The starting design is an antibody Fv, a pair of heavy and light variable domains, with no reliable predicted placement on its target, a Peptidase M15A C-terminal domain-containing protein. Every structure and binding outcome here is computed, not measured.

Target sequence: MLLKAGVDISRLRPEIRKKLNVIEEIMETRGYPLVITSTYEGTHSASSLHYANLAVDIRLPDIRTYDYVEALRKKLGHDYDVVAESDHIHIEYDPKSI

Starting design: VH: EVQLVESGGGVVQPGGSLRLSCVASGFTFSSYHMNWVRQAPGKGLEWVAFVNNNGEFTYYAESVRGRFTISRDDSKNTVFLQMDSLRPEDTAIYYCAKDYPIESPYYIGYYISHWGQGTLVTVSS VL: QSALTQPASVSGSPGQSITISCTGTSSDIGRYNFVSWYRQHPGEAPKAIIFDVTKRPSGISNRFSGSKFGNTASLTISGLQAEDEADYYCAAIDTNNLDLFGGGTKVTVL

The two are predicted to dock like this:
Amino acid sequence: MLLKAGVDISRLRPEIRKKLNVIEEIMETRGYPLVITSTYEGTHSASSLHYANLAVDIRLPDIRTYDYVEALRKKLGHDYDVVAESDHIHIEYDPKSI
Amino acid sequence: EVQLVESGGGVVQPGGSLRLSCVASGFTFSSYHMNWVRQAPGKGLEWVAFVNNNGEFTYYAESVRGRFTISRDDSKNTVFLQMDSLRPEDTAIYYCAKDYPIESPYYIGYYISHWGQGTLVTVSS
Amino acid sequence: QSALTQPASVSGSPGQSITISCTGTSSDIGRYNFVSWYRQHPGEAPKAIIFDVTKRPSGISNRFSGSKFGNTASLTISGLQAEDEADYYCAAIDTNNLDLFGGGTKVTVL
């Protein structure tokens, strides 16, 4: 697991932090290092789960991003949102009910 | 049995438009990526367009980018190819093609597992 | 111009082995293991015979085998039979998520 300069994972809440190893397995099995590019740092929307320490951004794979998104969604389950953006994959813990 | 049935081909003048449809059966359509691949008369295969299983991602061959739009309607088990600003070089048999997403979390594979019989598009003046 | 280069034709006698080459670049075949091969008989749709460089879909004879070295993939047909006479296409994916096909190879069984 690699961190982009200035990224701090120490404040991530357990719900997302405990999933980093599974996310890394999915990326590395497909030939990519897991690179975390953002947590609470940087500029996000005001309601962003990044500011609640419940979200991470990771580096895009160079091809077939849709297969990585699908593999992440299947492995993480319905309480996690996985979205491909133009320059990263966004992953957040956002359960709809308790 | 997997079946892919293309329709909507025909004869059209340059600059015209056509919409191809491909009705799928025999598999869970929403679980698979779909492609269009074309073959000009007496020529080889040329990939045209891709749409992933839920429609979030589309990719196009450079030769058709900006003129063609792939889409899917999972309620109808149908993939579409909207072809605008047609040119004589777009004359081909157009195949609907089913991807085979390998669902292992340890491996991503890609190939076209099934092909339709194709629909002919002729662009001539 | 095809993105992947194949010989225009290959021929062999029944029972022999033939090999079809497919040459790409370090940005496709040389980079990824997303290489597939398709057979097309005249007037028919293509059929997948190899995926992921070496793997056969269910129902494909073990007479078909695939390999890759550097930027070149190869399809080998052993025990050549009359029904193997067809056009054969390789395919790969490049660094831009674009699917690439070879120009096709006509296999003739003598």

Binder residues carry H: for the heavy chain or L: for the light chain, and unprefixed residues belong to the target. Numbering runs sequentially along each chain. Each round makes swaps in the template, the best design so far.

Round 1 makes H:H33Y, H:N54S and L:N97E, and predicted binding is worse than the template's. The swaps enlarge a ring in CDR-H1, shorten a polar side chain in CDR-H2 and add an acid to CDR-L3. Neither design docks convincingly, so contacts cannot explain the loss.

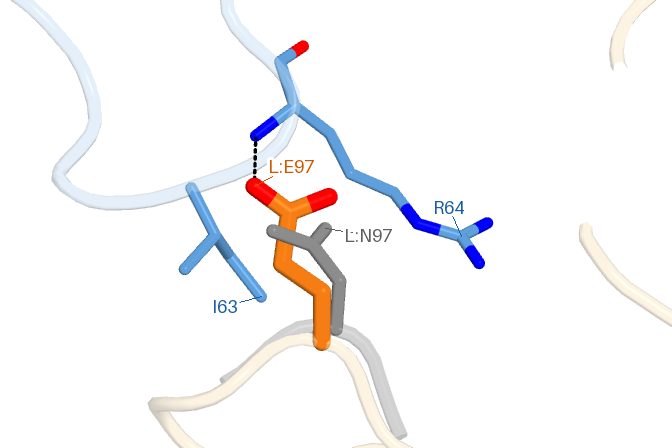
L:N97E near I63 and R64, with the old binder overlaid on the new pose; close-ups show old side chains gray, new ones orange and target residues blue. These views use one predicted model apiece and draw its polar contacts as dashes; only those that persist from model to model count as bonds in the text.

In round 2, H:E56Q, H:Y106D and L:R31G are predicted to be detrimental to binding. They neutralize an acid in CDR-H2, replace a CDR-H3 ring with an acid and remove a positive charge from CDR-L1. Placement remains uncertain, and the template stays.

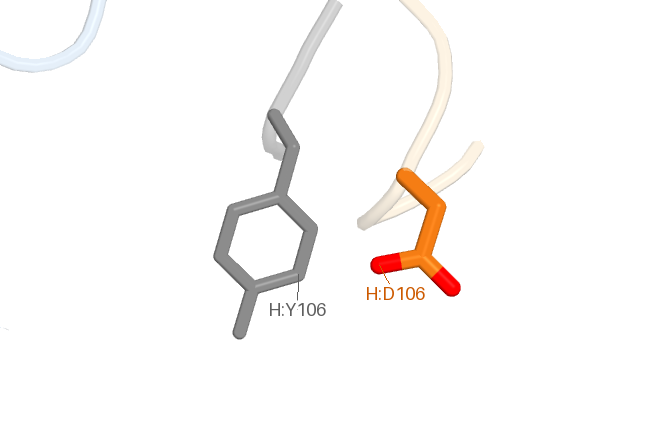
H:Y106D, with the old binder overlaid on the new pose and no target residue close enough to draw.

The round 3 variant, H:P105W with H:Y106L and H:Y107N, is expected to bind about as tightly as the template. Rewriting three consecutive CDR-H3 residues still yields no dependable pose, and the swaps are dropped.

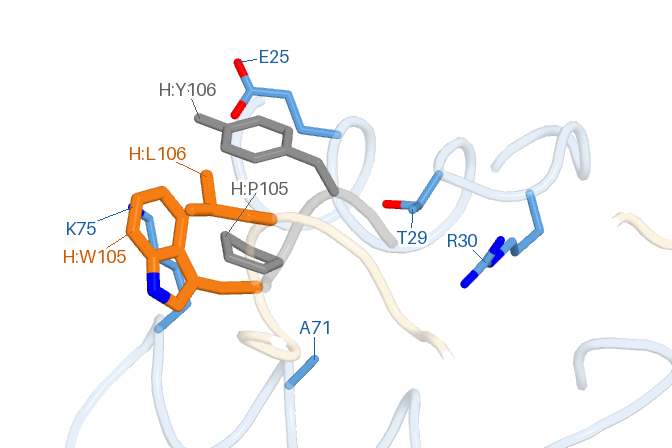
H:P105W and H:Y106L with E25, T29, R30, A71 and K75.

Round 4 combines H:H33Y, H:N54S and L:F34Y, which are modelled as beneficial and enter the template. A defined interface appears. H:Y33 rests against Y66 and hydrogen-bonds to D67 on a target helix, while H:S54 grazes R73. In CDR-L1, L:Y34 lies against the loop residues I63 and R64.

Tyrosine plausibly suits this mixed surface because it offers both a ring and a hydroxyl. Yet the same heavy-chain swaps lose in round 1, suggesting that L:F34Y helps, L:N97E hurts, or both.

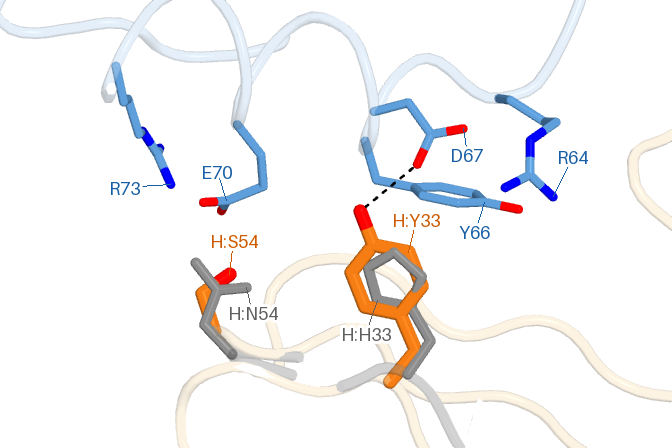
H:H33Y and H:N54S with R64, Y66, D67, E70 and R73.

Swap in H:S31L for round 5, and the binder ends up far weaker in prediction. This CDR-H1 serine has no persistent target contact, yet the bulkier, nonpolar leucine leaves the pose unresolved. The contacts do not explain why, and serine stays.

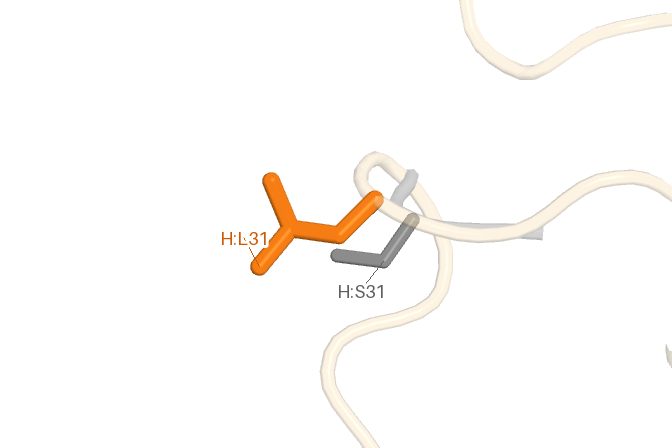
H:S31L, with no target residue close enough to draw.

Introduced in round 6, H:Y59F and H:I102V sharply impair computed binding and are discarded. In the template, H:Y59 of CDR-H2 leans on Y66, and H:I102 of CDR-H3 brushes D67 and K74. Both swaps are conservative trims, but the variant has no reliable placement, and neither can be blamed alone.

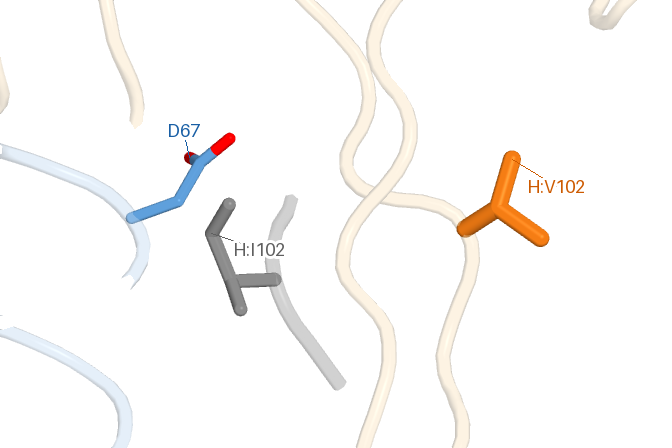
H:I102V near D67, with the variant overlaid on the template's pose.

Round 7 makes H:Y110F and L:L98P, and the prediction is far worse, so the template stands. H:Y110 in CDR-H3 lies against R64, whereas L:L98 in CDR-L3 has no lasting contact. The variant's pose is uncertain, perhaps because the lost hydroxyl matters or because proline distorts the light-chain loop.

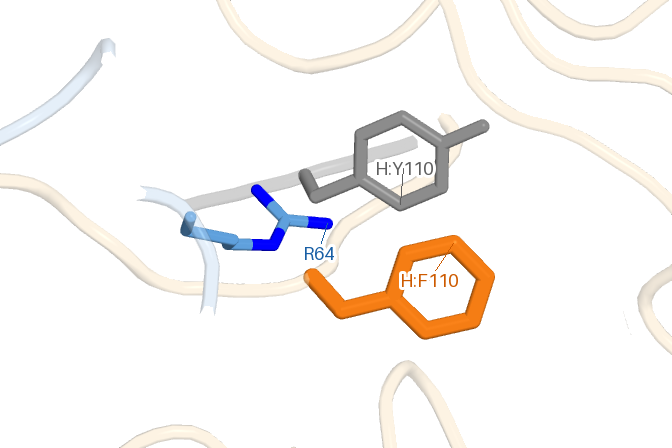
H:Y110F beside R64.

In round 8, H:S54D and L:Y32K are predicted to be strongly detrimental and are set aside. H:S54 only skims R73, but L:Y32 in CDR-L1 hydrogen-bonds to D62 and covers D62 and I63. Although the new charges look complementary to R73 and D62, no clear pose survives. A flexible lysine may be a poor substitute for the ring.

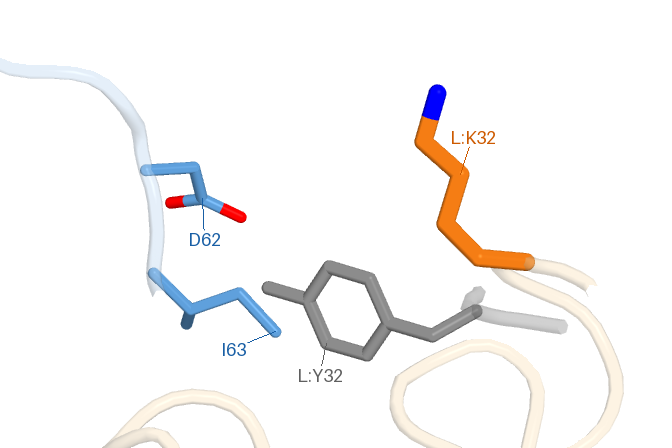
L:Y32K near D62 and I63, with the variant overlaid on the template's pose.

The round 9 variant, H:E56R with L:R31K, is expected to bind far less tightly, leaving the template unchanged. Both original residues form salt bridges, H:E56 with R73 and L:R31 with D62, and the variant cannot be placed reliably. Putting a positive charge opposite R73 is the natural suspect, though lysine's shorter reach toward D62 may contribute.

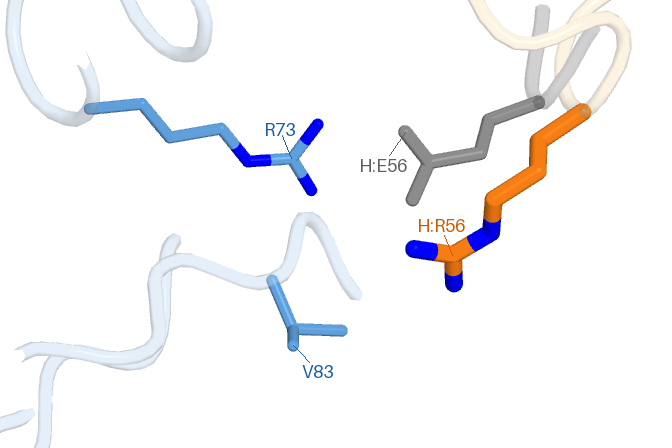
H:E56R near R73 and V83, with the variant overlaid on the template's pose.

Round 10 pairs H:N52S with H:I102V, a combination modelled as beneficial that becomes the template. H:N52 in CDR-H2 sits against Y66, whereas the smaller serine touches and hydrogen-bonds to E70. H:V102 trades isoleucine's glancing contacts for packing against E70, A71 and K74, plus a backbone hydrogen bond to R30.

The pose shifts. H:S54 gains hydrogen bonds to E70 as H:N53 loses its own, H:F57 moves from T65 to V69, and L:N97 leaves I63. Smaller side chains may let the helix seat better. Since H:I102V also appears in the losing round 6, its company evidently matters.

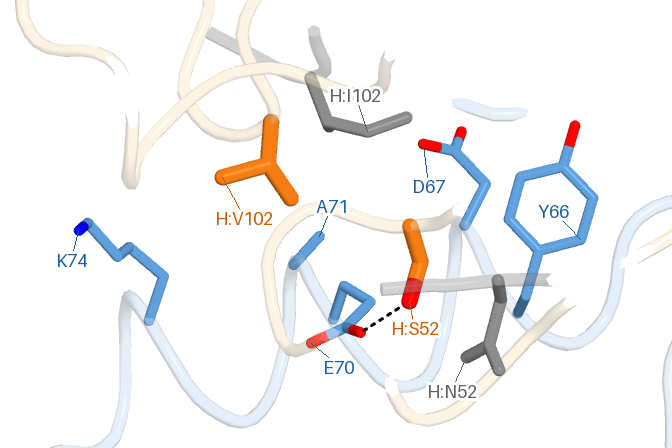
H:I102V and H:N52S with Y66, D67, E70, A71 and K74.

Swap in H:Y100A for round 11, and the result is a stronger predicted binder and a new template. Neither residue at this CDR-H3 position holds a target contact. Elsewhere, L:N97 gains contact with Y66, and H:S54 loses its backbone hydrogen bond to E70. The benefit is presumably indirect, perhaps because removing a bulky ring lets the loop settle.

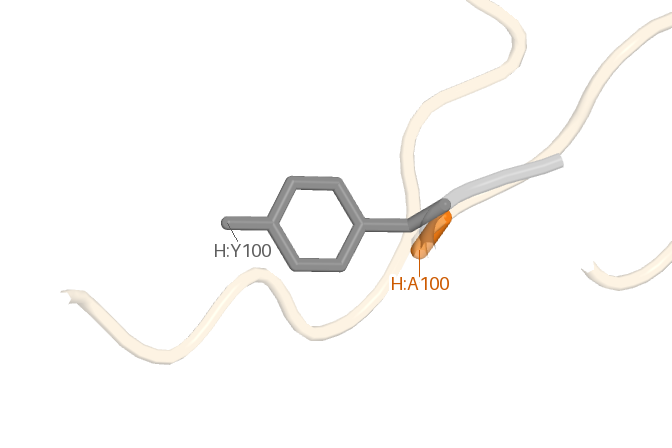
H:Y100A, with no target residue close enough to draw.

Introduced in round 12, H:Y59W, L:I93T and L:N97G greatly impair computed binding and are rejected. Tryptophan loses the contact that H:Y59 makes with Y66. In CDR-L3, glycine gives up L:N97's hydrogen bond to the R64 backbone and merely brushes I63 and Y66.

L:T93 keeps isoleucine's packing against R64 and adds a hydrogen bond. In the shifted pose, L:D99 also forms a salt bridge with R64, but H:V102 loses its bond to R30. New polar contacts apparently fail to repay the losses, including the looser packing around Y66.

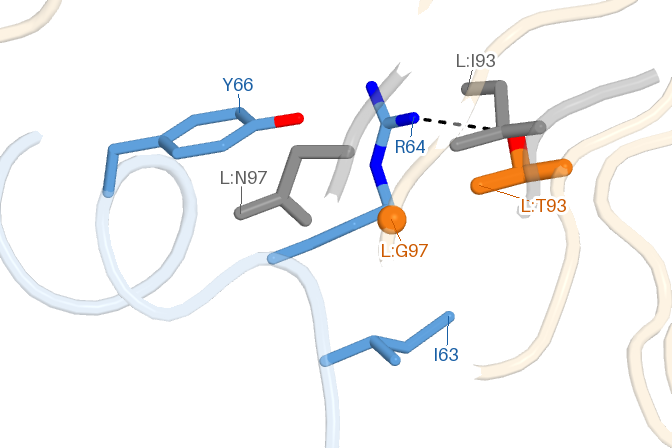
L:I93T and L:N97G with I63, R64 and Y66.

Round 13 makes L:Y34M, L:I93W and L:N97Y, and predicted binding is far worse, so none is kept. All three original residues engage R64, with L:Y34 also against I63 and L:N97 against Y66. The variant has no trustworthy pose. Removing one ring and adding two others plausibly spoils the fit around the target loop.

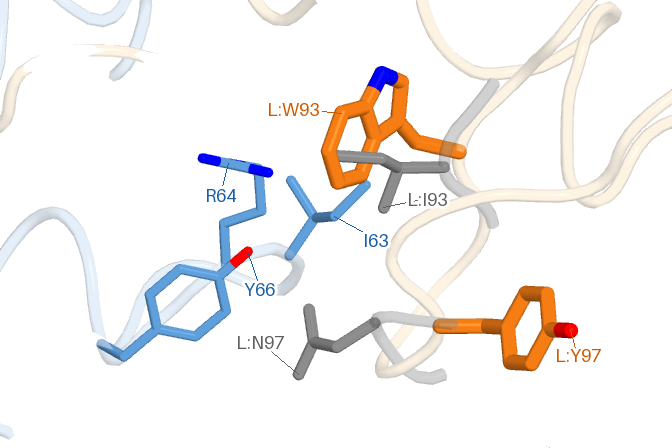
L:I93W and L:N97Y with I63, R64 and Y66.

In round 14, H:Y107E and L:N97Y are predicted to be detrimental, and the template stays. H:Y107 in CDR-H3 lies across T29 and R30 and hydrogen-bonds to D67, while L:N97 holds the R64 backbone and touches Y66. Neither replacement maintains a contact. H:Y110 picks up R64 and D67, apparently without making up the difference.

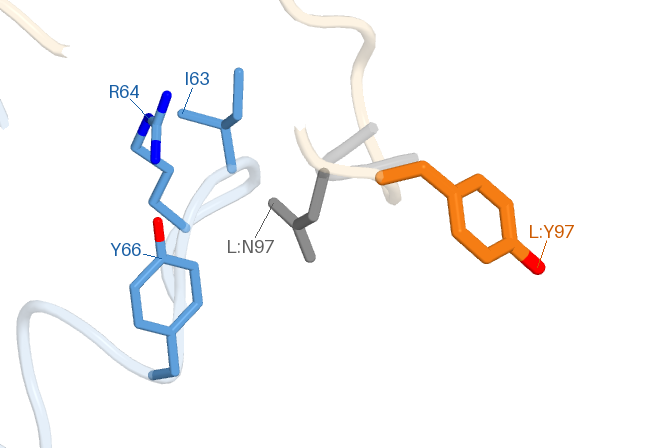
L:N97Y with I63, R64 and Y66.

The round 15 variant, H:F29D with H:N53S and H:Y59F, is expected to bind more tightly and becomes the template. H:S53 replaces asparagine's packing against E70 with a backbone hydrogen bond. H:F59 still meets Y66, so that contact needs no hydroxyl. Neither H:F29 nor H:D29 in CDR-H1 engages the target consistently.

Elsewhere, H:S54 regains its backbone bond to E70, H:S30 takes over from H:S31 in bonding to K74, H:Y110 meets R64, and H:V102 releases E70 and K74. Better hydrogen bonding around E70 may explain the gain, but no swap is isolated.

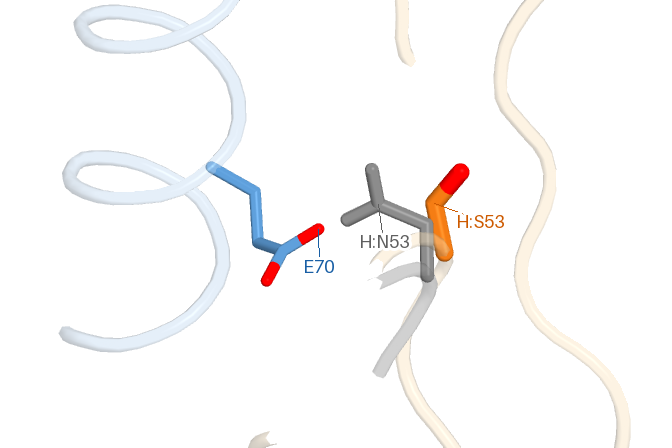
H:N53S beside E70.

Round 16 combines H:S54N, H:F57Q and H:Y107R, which are modelled as strongly detrimental and dropped. They replace a serine bonded to E70, a CDR-H2 ring spanning Y66, V69 and E70, and a ring against T29 and R30. The pose becomes uncertain. Lost aromatic packing, crowding at E70 and repulsion from R30 are all plausible causes.

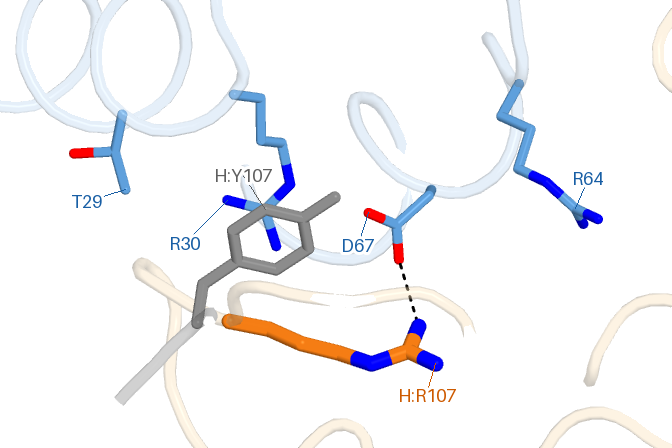
H:Y107R with T29, R30, R64 and D67.

The best design is the round 15 variant, predicted to bind far better than the start and with a confidently modelled interface. It carries H:F29D, H:H33Y, H:N52S, H:N53S, H:N54S, H:Y59F, H:Y100A, H:I102V and L:F34Y.

Final design: VH: EVQLVESGGGVVQPGGSLRLSCVASGFTDSSYYMNWVRQAPGKGLEWVAFVSSSGEFTFYAESVRGRFTISRDDSKNTVFLQMDSLRPEDTAIYYCAKDAPVESPYYIGYYISHWGQGTLVTVSS VL: QSALTQPASVSGSPGQSITISCTGTSSDIGRYNYVSWYRQHPGEAPKAIIFDVTKRPSGISNRFSGSKFGNTASLTISGLQAEDEADYYCAAIDTNNLDLFGGGTKVTVL

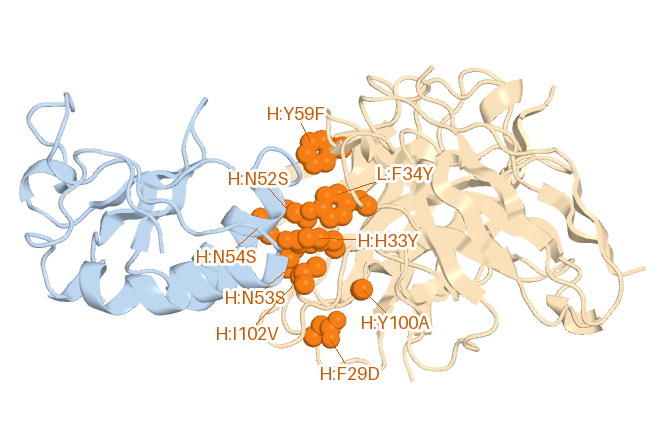
The final complex, with the target pale blue, the binder pale orange and side chains that differ from the start as orange spheres.

The predictions favor a binder that surrounds the helix from Y66 to K74 with rings and small polar residues. H:Y33, H:F50, H:F57 and H:F59 gather around Y66, with H:Y33 also bonding to D67. Serines at H:52, H:53 and H:54 hold E70 through side-chain or backbone hydrogen bonds, an acid at H:56 pairs with R73 despite lying near E70, and H:S30 bonds to K74.

Beyond that helix, they favor H:Y107 against T29 and R30, the H:V102 backbone bonded to R30, and a small residue at H:100. The I63–R64 loop is met by tyrosines at L:32, L:34 and H:110, nonpolar L:I93 and the amide of L:N97.

The changes to avoid, on these predictions, are leucine at H:31, a positive charge at H:56, tryptophan at H:59, replacement of L:N97, and trading contact rings for charged or flexible side chains. Most of these warnings come from combined swaps, so they are firmer for the combinations than for any single position.